The target is a CBS domain-containing protein from Streptomyces, and the sequence used here may represent one domain of it.

Target sequence: MTSEVVLAHRTTPFQELVGLLDRHRISGLPVVDHDDKVLGVVSGTDLTRAGTGTLTAGDLMSTPAVTVHPEQAVSDAARVMERHGIERLPVVDEEDRLIGIATRRDLLRVFARTDATIRREVVEGIVVGVLGLPPEAVDVTVGDGMVTLTGRVPRSSDLASAVRSAWKIEGVVGVVNGLTYGDEDAGTRAG

The site spans helices, strands and loops. Target residues V74, A78, L107, L108 and F111 form a hydrophobic patch bordered by R79, E82, R104 and R105. A further nonpolar surface comprises M146, W167 and V173, with D144 and R164 at its edges. The starting design is a 63-residue minibinder that meets this site with two helices.

Starting sequence: SEEEMKQYAERHLKRYQISARELKDMLDNPGNMSKEEYEDYKDIYEMVLAAIKLLQKYLAEQQ

Computed backbone of the complex, before any changes:
Amino acid sequence: MTSEVVLAHRTTPFQELVGLLDRHRISGLPVVDHDDKVLGVVSGTDLTRAGTGTLTAGDLMSTPAVTVHPEQAVSDAARVMERHGIERLPVVDEEDRLIGIATRRDLLRVFARTDATIRREVVEGIVVGVLGLPPEAVDVTVGDGMVTLTGRVPRSSDLASAVRSAWKIEGVVGVVNGLTYGDEDAGTRAG
Amino acid sequence: SEEEMKQYAERHLKRYQISARELKDMLDNPGNMSKEEYEDYKDIYEMVLAAIKLLQKYLAEQQ
């Protein structure tokens, strides 16, 4: 089985870096040490600013490397990519070892969840998990990533928690708040 | 498939753009919203803007 991850080492020369980017049709690549720890990233932009000669990936790379962990939410990774202008984001473990590359397409595939999957996560993760209610206590519908919550929860804080938690589920593009609370707290109808 | 992903991205972009307007209106007119609620929705708004940009760039790459 052949690895698909294209990488460089600190000593990889300029000409080889140009060749790697060209052959693989990629905009940049991670630079790792002998333990696969990510040291930095070299981009096509880094190469165009460099002179010719004996420069290596270690000389040219951007440091520190901007990375993400596999357990980070897709929205967090998307914000990192936009903040730093990164098209290929190294994914690392707790020891900063390279375990993969996340692209915009990879993040979008995670967003491409079915409405049924989103609904299940809302019911199990929020209604049951966060609120401690029976699955049918809140009517949950999902259409093209839009979550609608209807029903009565015990407290206004439960209502606020449910709405914010629903927004954080991957694939959710909006939340329609139809919740009320049973204690008739004078303060709030959240949403 | 590539075509299904593109159509999915187009639909979700439209919905995210609607959500962004609604979130911005809410943040511009918070009423009696608590400080903690305001900060949470501000973070959600920034997440939605990032999702919009991600989808826009994906669709541009498909041209």

All structures and effects on binding are computed predictions, with none measured. Each mutant is made from, and compared with, the best design so far, called the parent sequence.

Mutant R15L/D40E/A50R shows a predicted loss in affinity. In the parent sequence, binder R15 and D40 form salt bridges with target D144 and R164, and binder A50 lies against target R79. The mutant cannot be placed reliably on the target, so its contacts are unknown. Removing a charge pair or setting one arginine beside another could contribute.

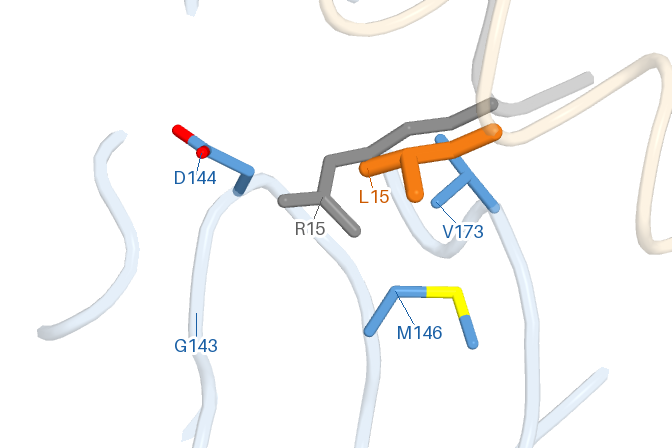
R15L near target G143, D144, M146 and V173, with the old side chain gray, the new one orange and target residues blue. Dashes in these pictures mark polar contacts in a single prediction; the text follows the consensus of the predictions, so the two can differ.

The E37L/L54I mutant is expected to lose affinity. On helix 2 of the binder, E37 only grazes the target, whereas L54 rests against target A78, R104 and L107. No dependable model of the new complex emerges. Beta-branched isoleucine may fit this helical position less well, although its effect is not isolated.

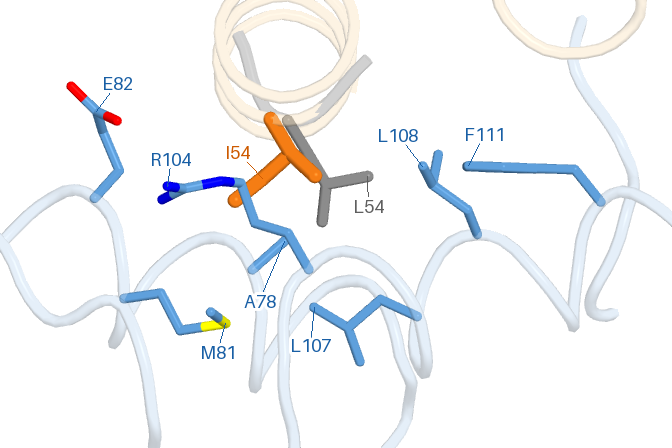
L54I amid target A78, R104, L107 and L108.

With M5Y/H12L/I44D installed, the design is predicted to be a far inferior binder. Originally, binder M5 contacts target L108 and R109, H12 contacts target V173, and I44 contacts target W167. The new binding mode is uncertain, but placing a carboxylate against the tryptophan ring is a plausible cost.

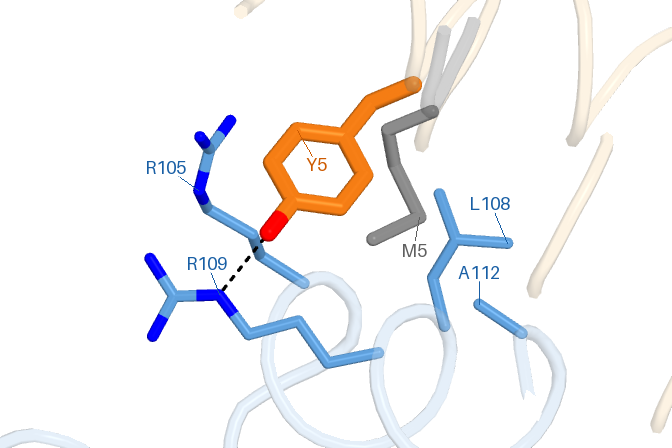
M5Y beside target R105, L108, R109 and A112.

Predicted binding with M5Y/Y41L/M47E goes down sharply. Besides M5, these swaps replace binder Y41, at the fringe of target V163, R164 and W167, and binder M47, which leans on target S75. The mutant has no well-defined bound position. It shares M5Y with the preceding mutant, but the accompanying swaps prevent assigning either loss to tyrosine.

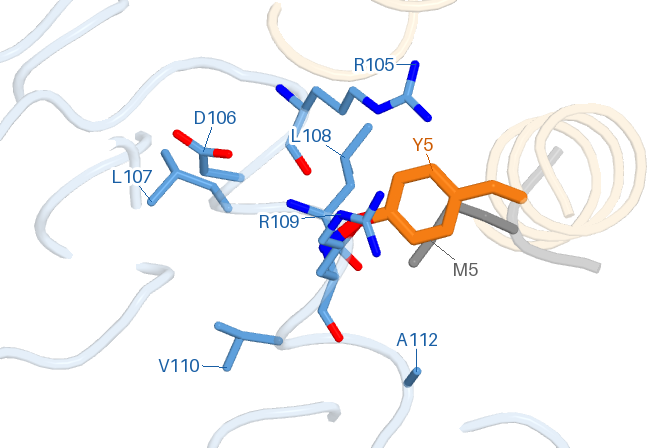
M5Y along the target stretch from R105 to V110.

For E2D/S19A/D40A, the computed result is a large loss in affinity. Binder E2 and D40 originally pair with target R105 and R164, while binder S19 hydrogen-bonds to the backbone of target V173. The swaps shorten one acid and remove a hydroxyl and a carboxylate. They may therefore weaken several polar anchors together, though no reliable structure confirms this.

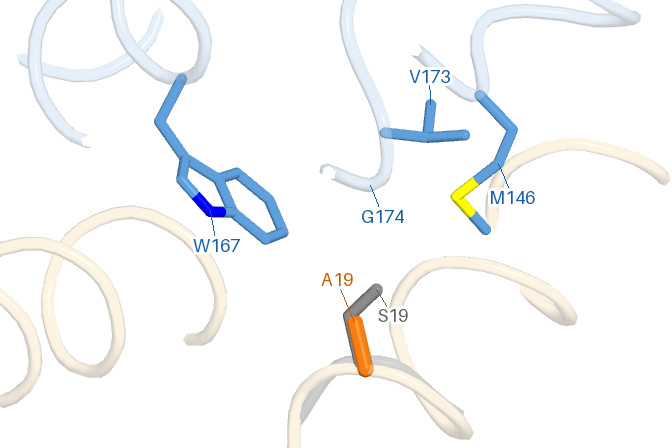
S19A near target M146, W167, V173 and G174.

The R15N mutant is predicted to gain substantial affinity and becomes the parent sequence. On helix 1, arginine's salt bridge with target D144 gives way to a hydrogen bond from asparagine to that residue's backbone, while packing against target M146 and V173 persists. Elsewhere, binder R11 settles against target D144 and binder L54 reaches target F111, although binder Y16 loses its hydrogen bond to target V172. This single swap suggests that a short amide fits the target loop better than a long, flexible cation.

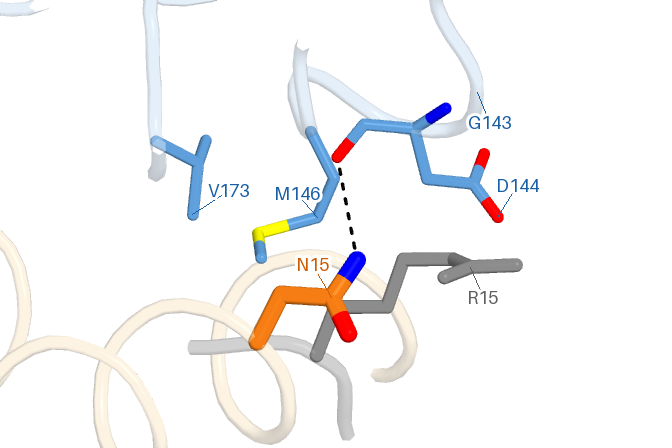
R15N beside target G143, D144, M146 and V173.

With M5D/S19L installed, the design is modelled as a much weaker binder. Aspartate introduces charge where binder M5 meets target L108 and R109, and leucine lacks the hydroxyl of binder S19, which sits by target W167 and bonds to the V173 backbone. Either change could matter, and the mutant's contacts remain unresolved.

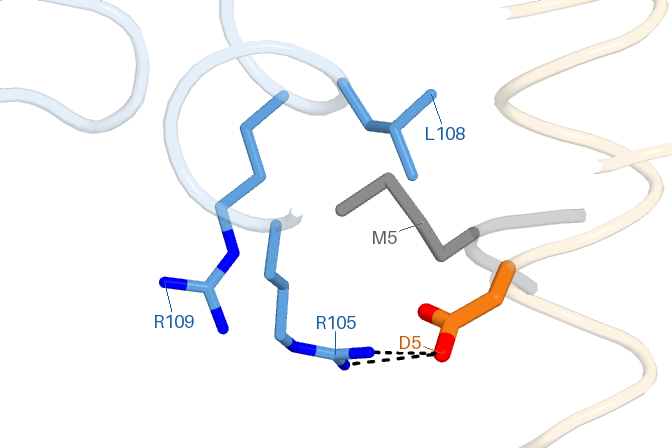
M5D near target R105, L108 and R109.

Predicted binding with R11E/A50L/A51S stays about level, so the swaps are not kept. Binder L50 covers target A78, R79 and E82, where alanine made little contact, while S51 remains marginal to target F111. However, binder E11 turns a salt bridge with target D144 into a meeting of like charges, and binder L54 loses target A78 and L107. These gains and losses may cancel.

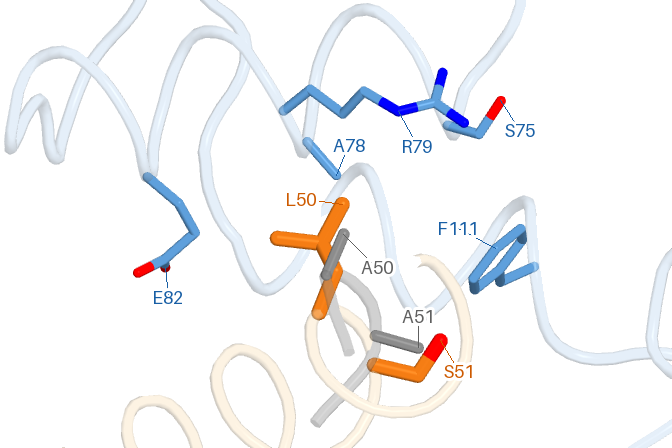
A50L and A51S facing target S75, A78, R79, E82 and F111.

Mutant M5L/A51W shows a computed gain in affinity, and both swaps enter the parent sequence. Binder L5 retains methionine's contacts with target L108 and R109. On helix 2, where A51 scarcely reached target F111, tryptophan now spans target V74, S75, A78, L107 and F111 and hydrogen-bonds to S75. Filling this hydrophobic space is a plausible explanation, although neither swap is tested alone.

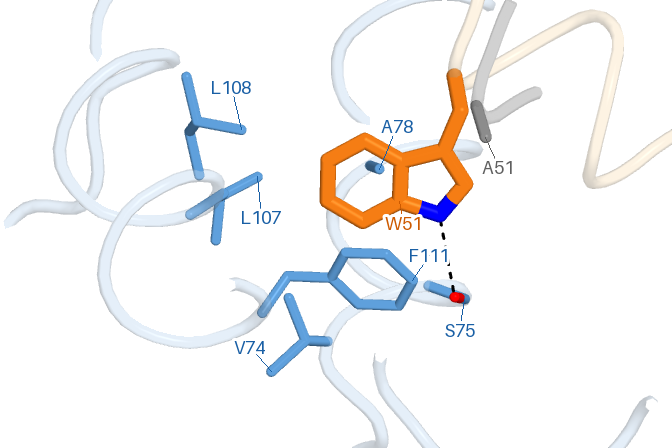
A51W among target V74, S75, A78, L107, L108 and F111.

The S19W/M47D mutant is expected to lose considerable affinity. Binder W19 spreads over target M146, W167 and G174 to V176 but gives up serine's bond to V173, and binder H12 disengages from target D144. Binder D47 keeps methionine's contact with target S75 and forms salt bridges with R79 and K168, yet also approaches the acidic D76. Repulsion and lost hydrogen bonds may outweigh the added contacts.

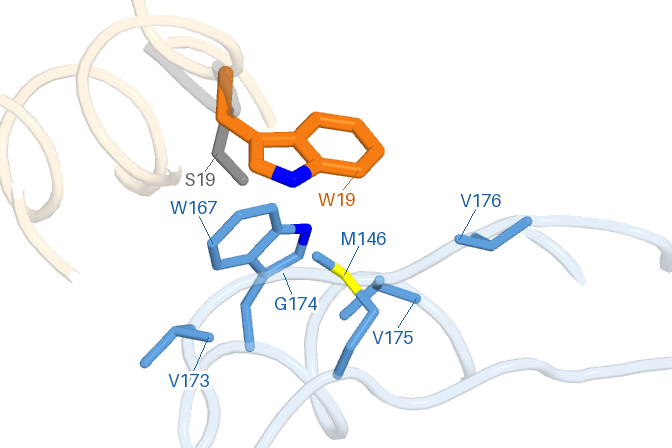
S19W beside target M146, W167 and V173 to V176.

With Y8V/E37R/Y58H installed, the design is predicted to be a roughly equivalent binder, and the parent sequence stands. Binder position 8 exchanges target L108 and A112 for F111, while the already peripheral position 37 makes no lasting contact. Binder H58 keeps target L108 but loses R105. New contacts elsewhere, including binder H12 against target F111, may compensate for the smaller side chains.

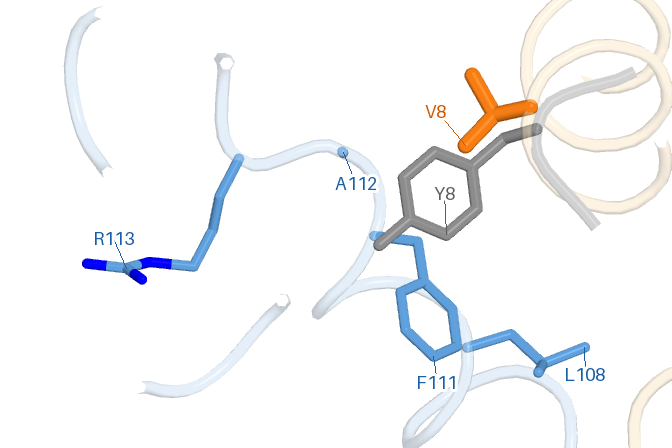
Y8V near target L108, F111, A112 and R113.

Computed binding with D25A stays essentially put, and the swap is set aside. Neither aspartate nor alanine at this helix 1 position engages the target consistently, which probably explains the indifference.

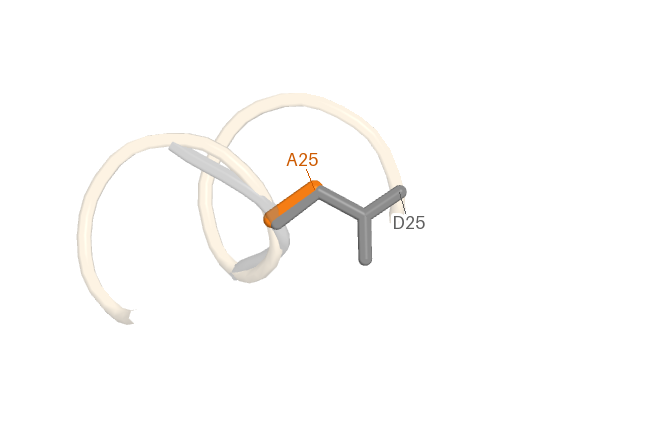
D25A on the binder, with no target residue close enough to be drawn.

Mutant W51K/L54F shows no appreciable change in predicted affinity and is not retained. Binder K51 still touches target S75 and A78 but loses tryptophan's hydrogen bond and wider packing. Binder F54 keeps target A78, R104 and L107 while trading E82 for L108. The larger ring, or new salt bridges from binder E37 and D40 to target R164 and K168, may offset the loss. Tryptophan at 51 thus appears replaceable in this combination.

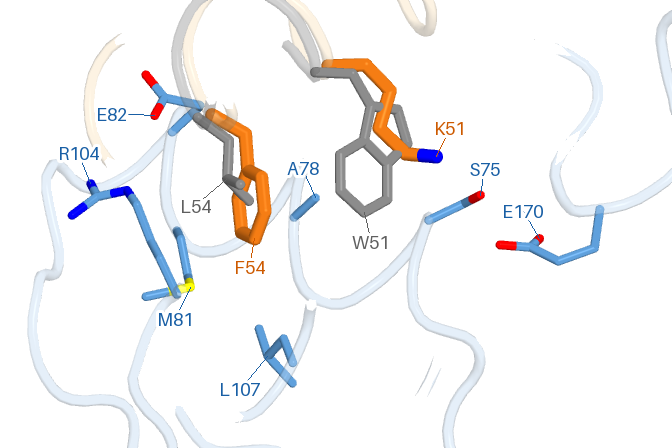
L54F and W51K near target S75, A78, E82, R104 and L107.

The D28E mutant is expected to keep about the affinity of the parent sequence, which remains unchanged. The swap lengthens an acidic side chain on helix 1 that has no stable target partner in either form. Binder E2 loses packing against target R105, with no evident consequence.

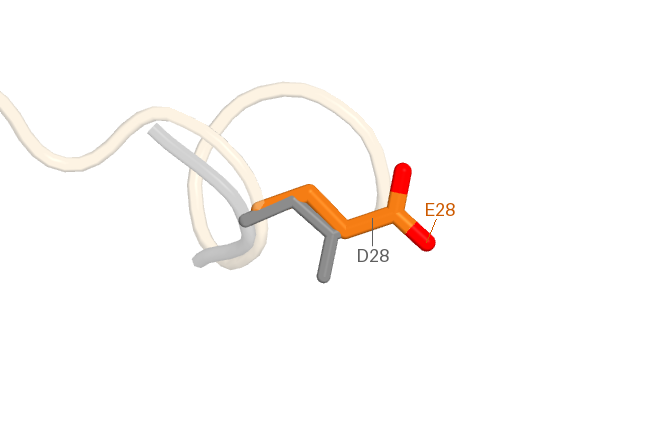
D28E on the binder, with no target residue within drawing range.

With H12L/S19F/Y41I installed, the design is modelled as a comparable binder and is not carried forward. Binder L12 exchanges target D144 and V173 for F111, losing a hydrogen bond. Binder F19 likewise forfeits serine's bond but lies against target W167, V173 and G174, and position 41 shifts from target R164 to W167. Added nonpolar packing may balance the missing polar contacts, so bulk at binder position 19 is not always harmful.

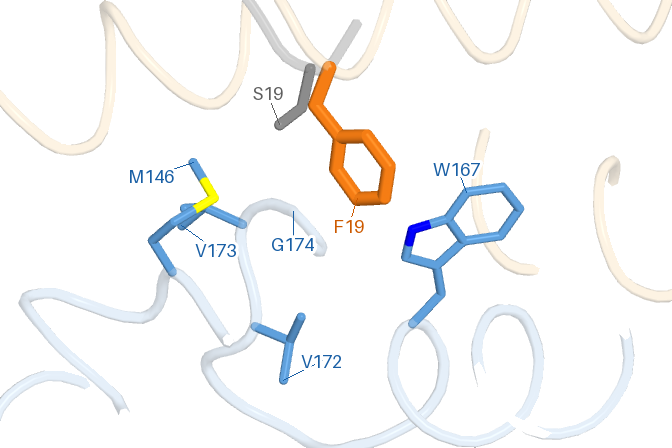
S19F beside target M146, W167, V172, V173 and G174.

Predicted binding with Y8W/A9W/K57D goes up, and all three swaps are kept. On helix 1, W8 retains target A112 but releases L108, while W9 covers both, where alanine only skimmed L108. On helix 2, K57 paired with target E82 but sat near the like charge of R104, and D57 instead forms a salt bridge with R104. Added aromatic packing and better charge matching may both help, despite the loss of the salt bridge between binder E2 and target R105.

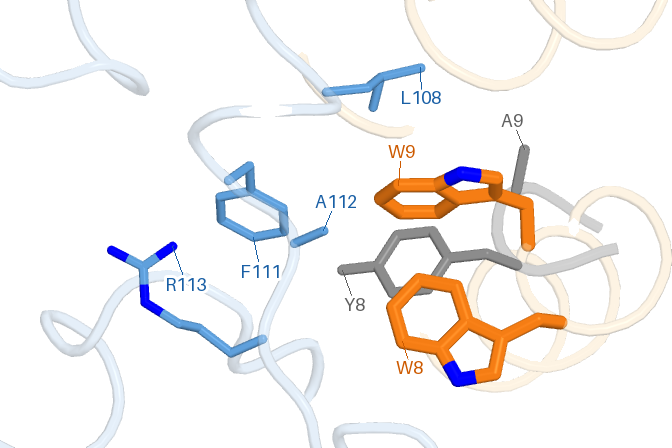
Y8W and A9W near target L108, F111, A112 and R113.

The best design overall is M5L/Y8W/A9W/R15N/A51W/K57D. It is predicted to bind far better than the starting design, and its interface is modelled with confidence.

Final sequence: SEEELKQWWERHLKNYQISARELKDMLDNPGNMSKEEYEDYKDIYEMVLAWIKLLQDYLAEQQ

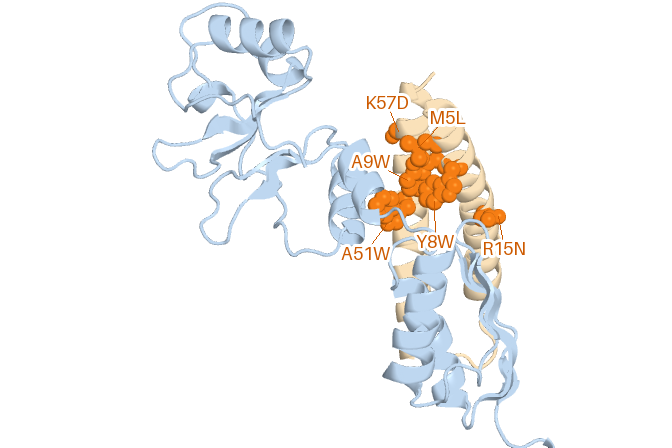
The whole final complex, with the target pale blue, the binder pale orange and side chains that differ from the start as orange spheres.

The predictions favor a binder that covers the target's hydrophobic patch around A78, L107 and L108 with large nonpolar side chains, here W9, W51, L54, L55 and Y58. They also favor nonpolar cover for target W167, supplied by binder L23, I44 and V48. At the target's D144 loop, the clearest preference is for a short hydrogen-bonding asparagine over arginine at binder position 15, with binder R11 providing the salt bridge. Acids at binder positions 40, 43, 57 and 61 complement target R164, R79 and R104.

The cautions are less certain because they come from combined swaps. The predictions disfavor acids at binder positions 5, 44 and 47, tyrosine at 5, arginine at 50 and isoleucine at 54. At binder position 19, phenylalanine is tolerated in one combination, but the safer predicted choice is serine, bonded to the backbone of target V173.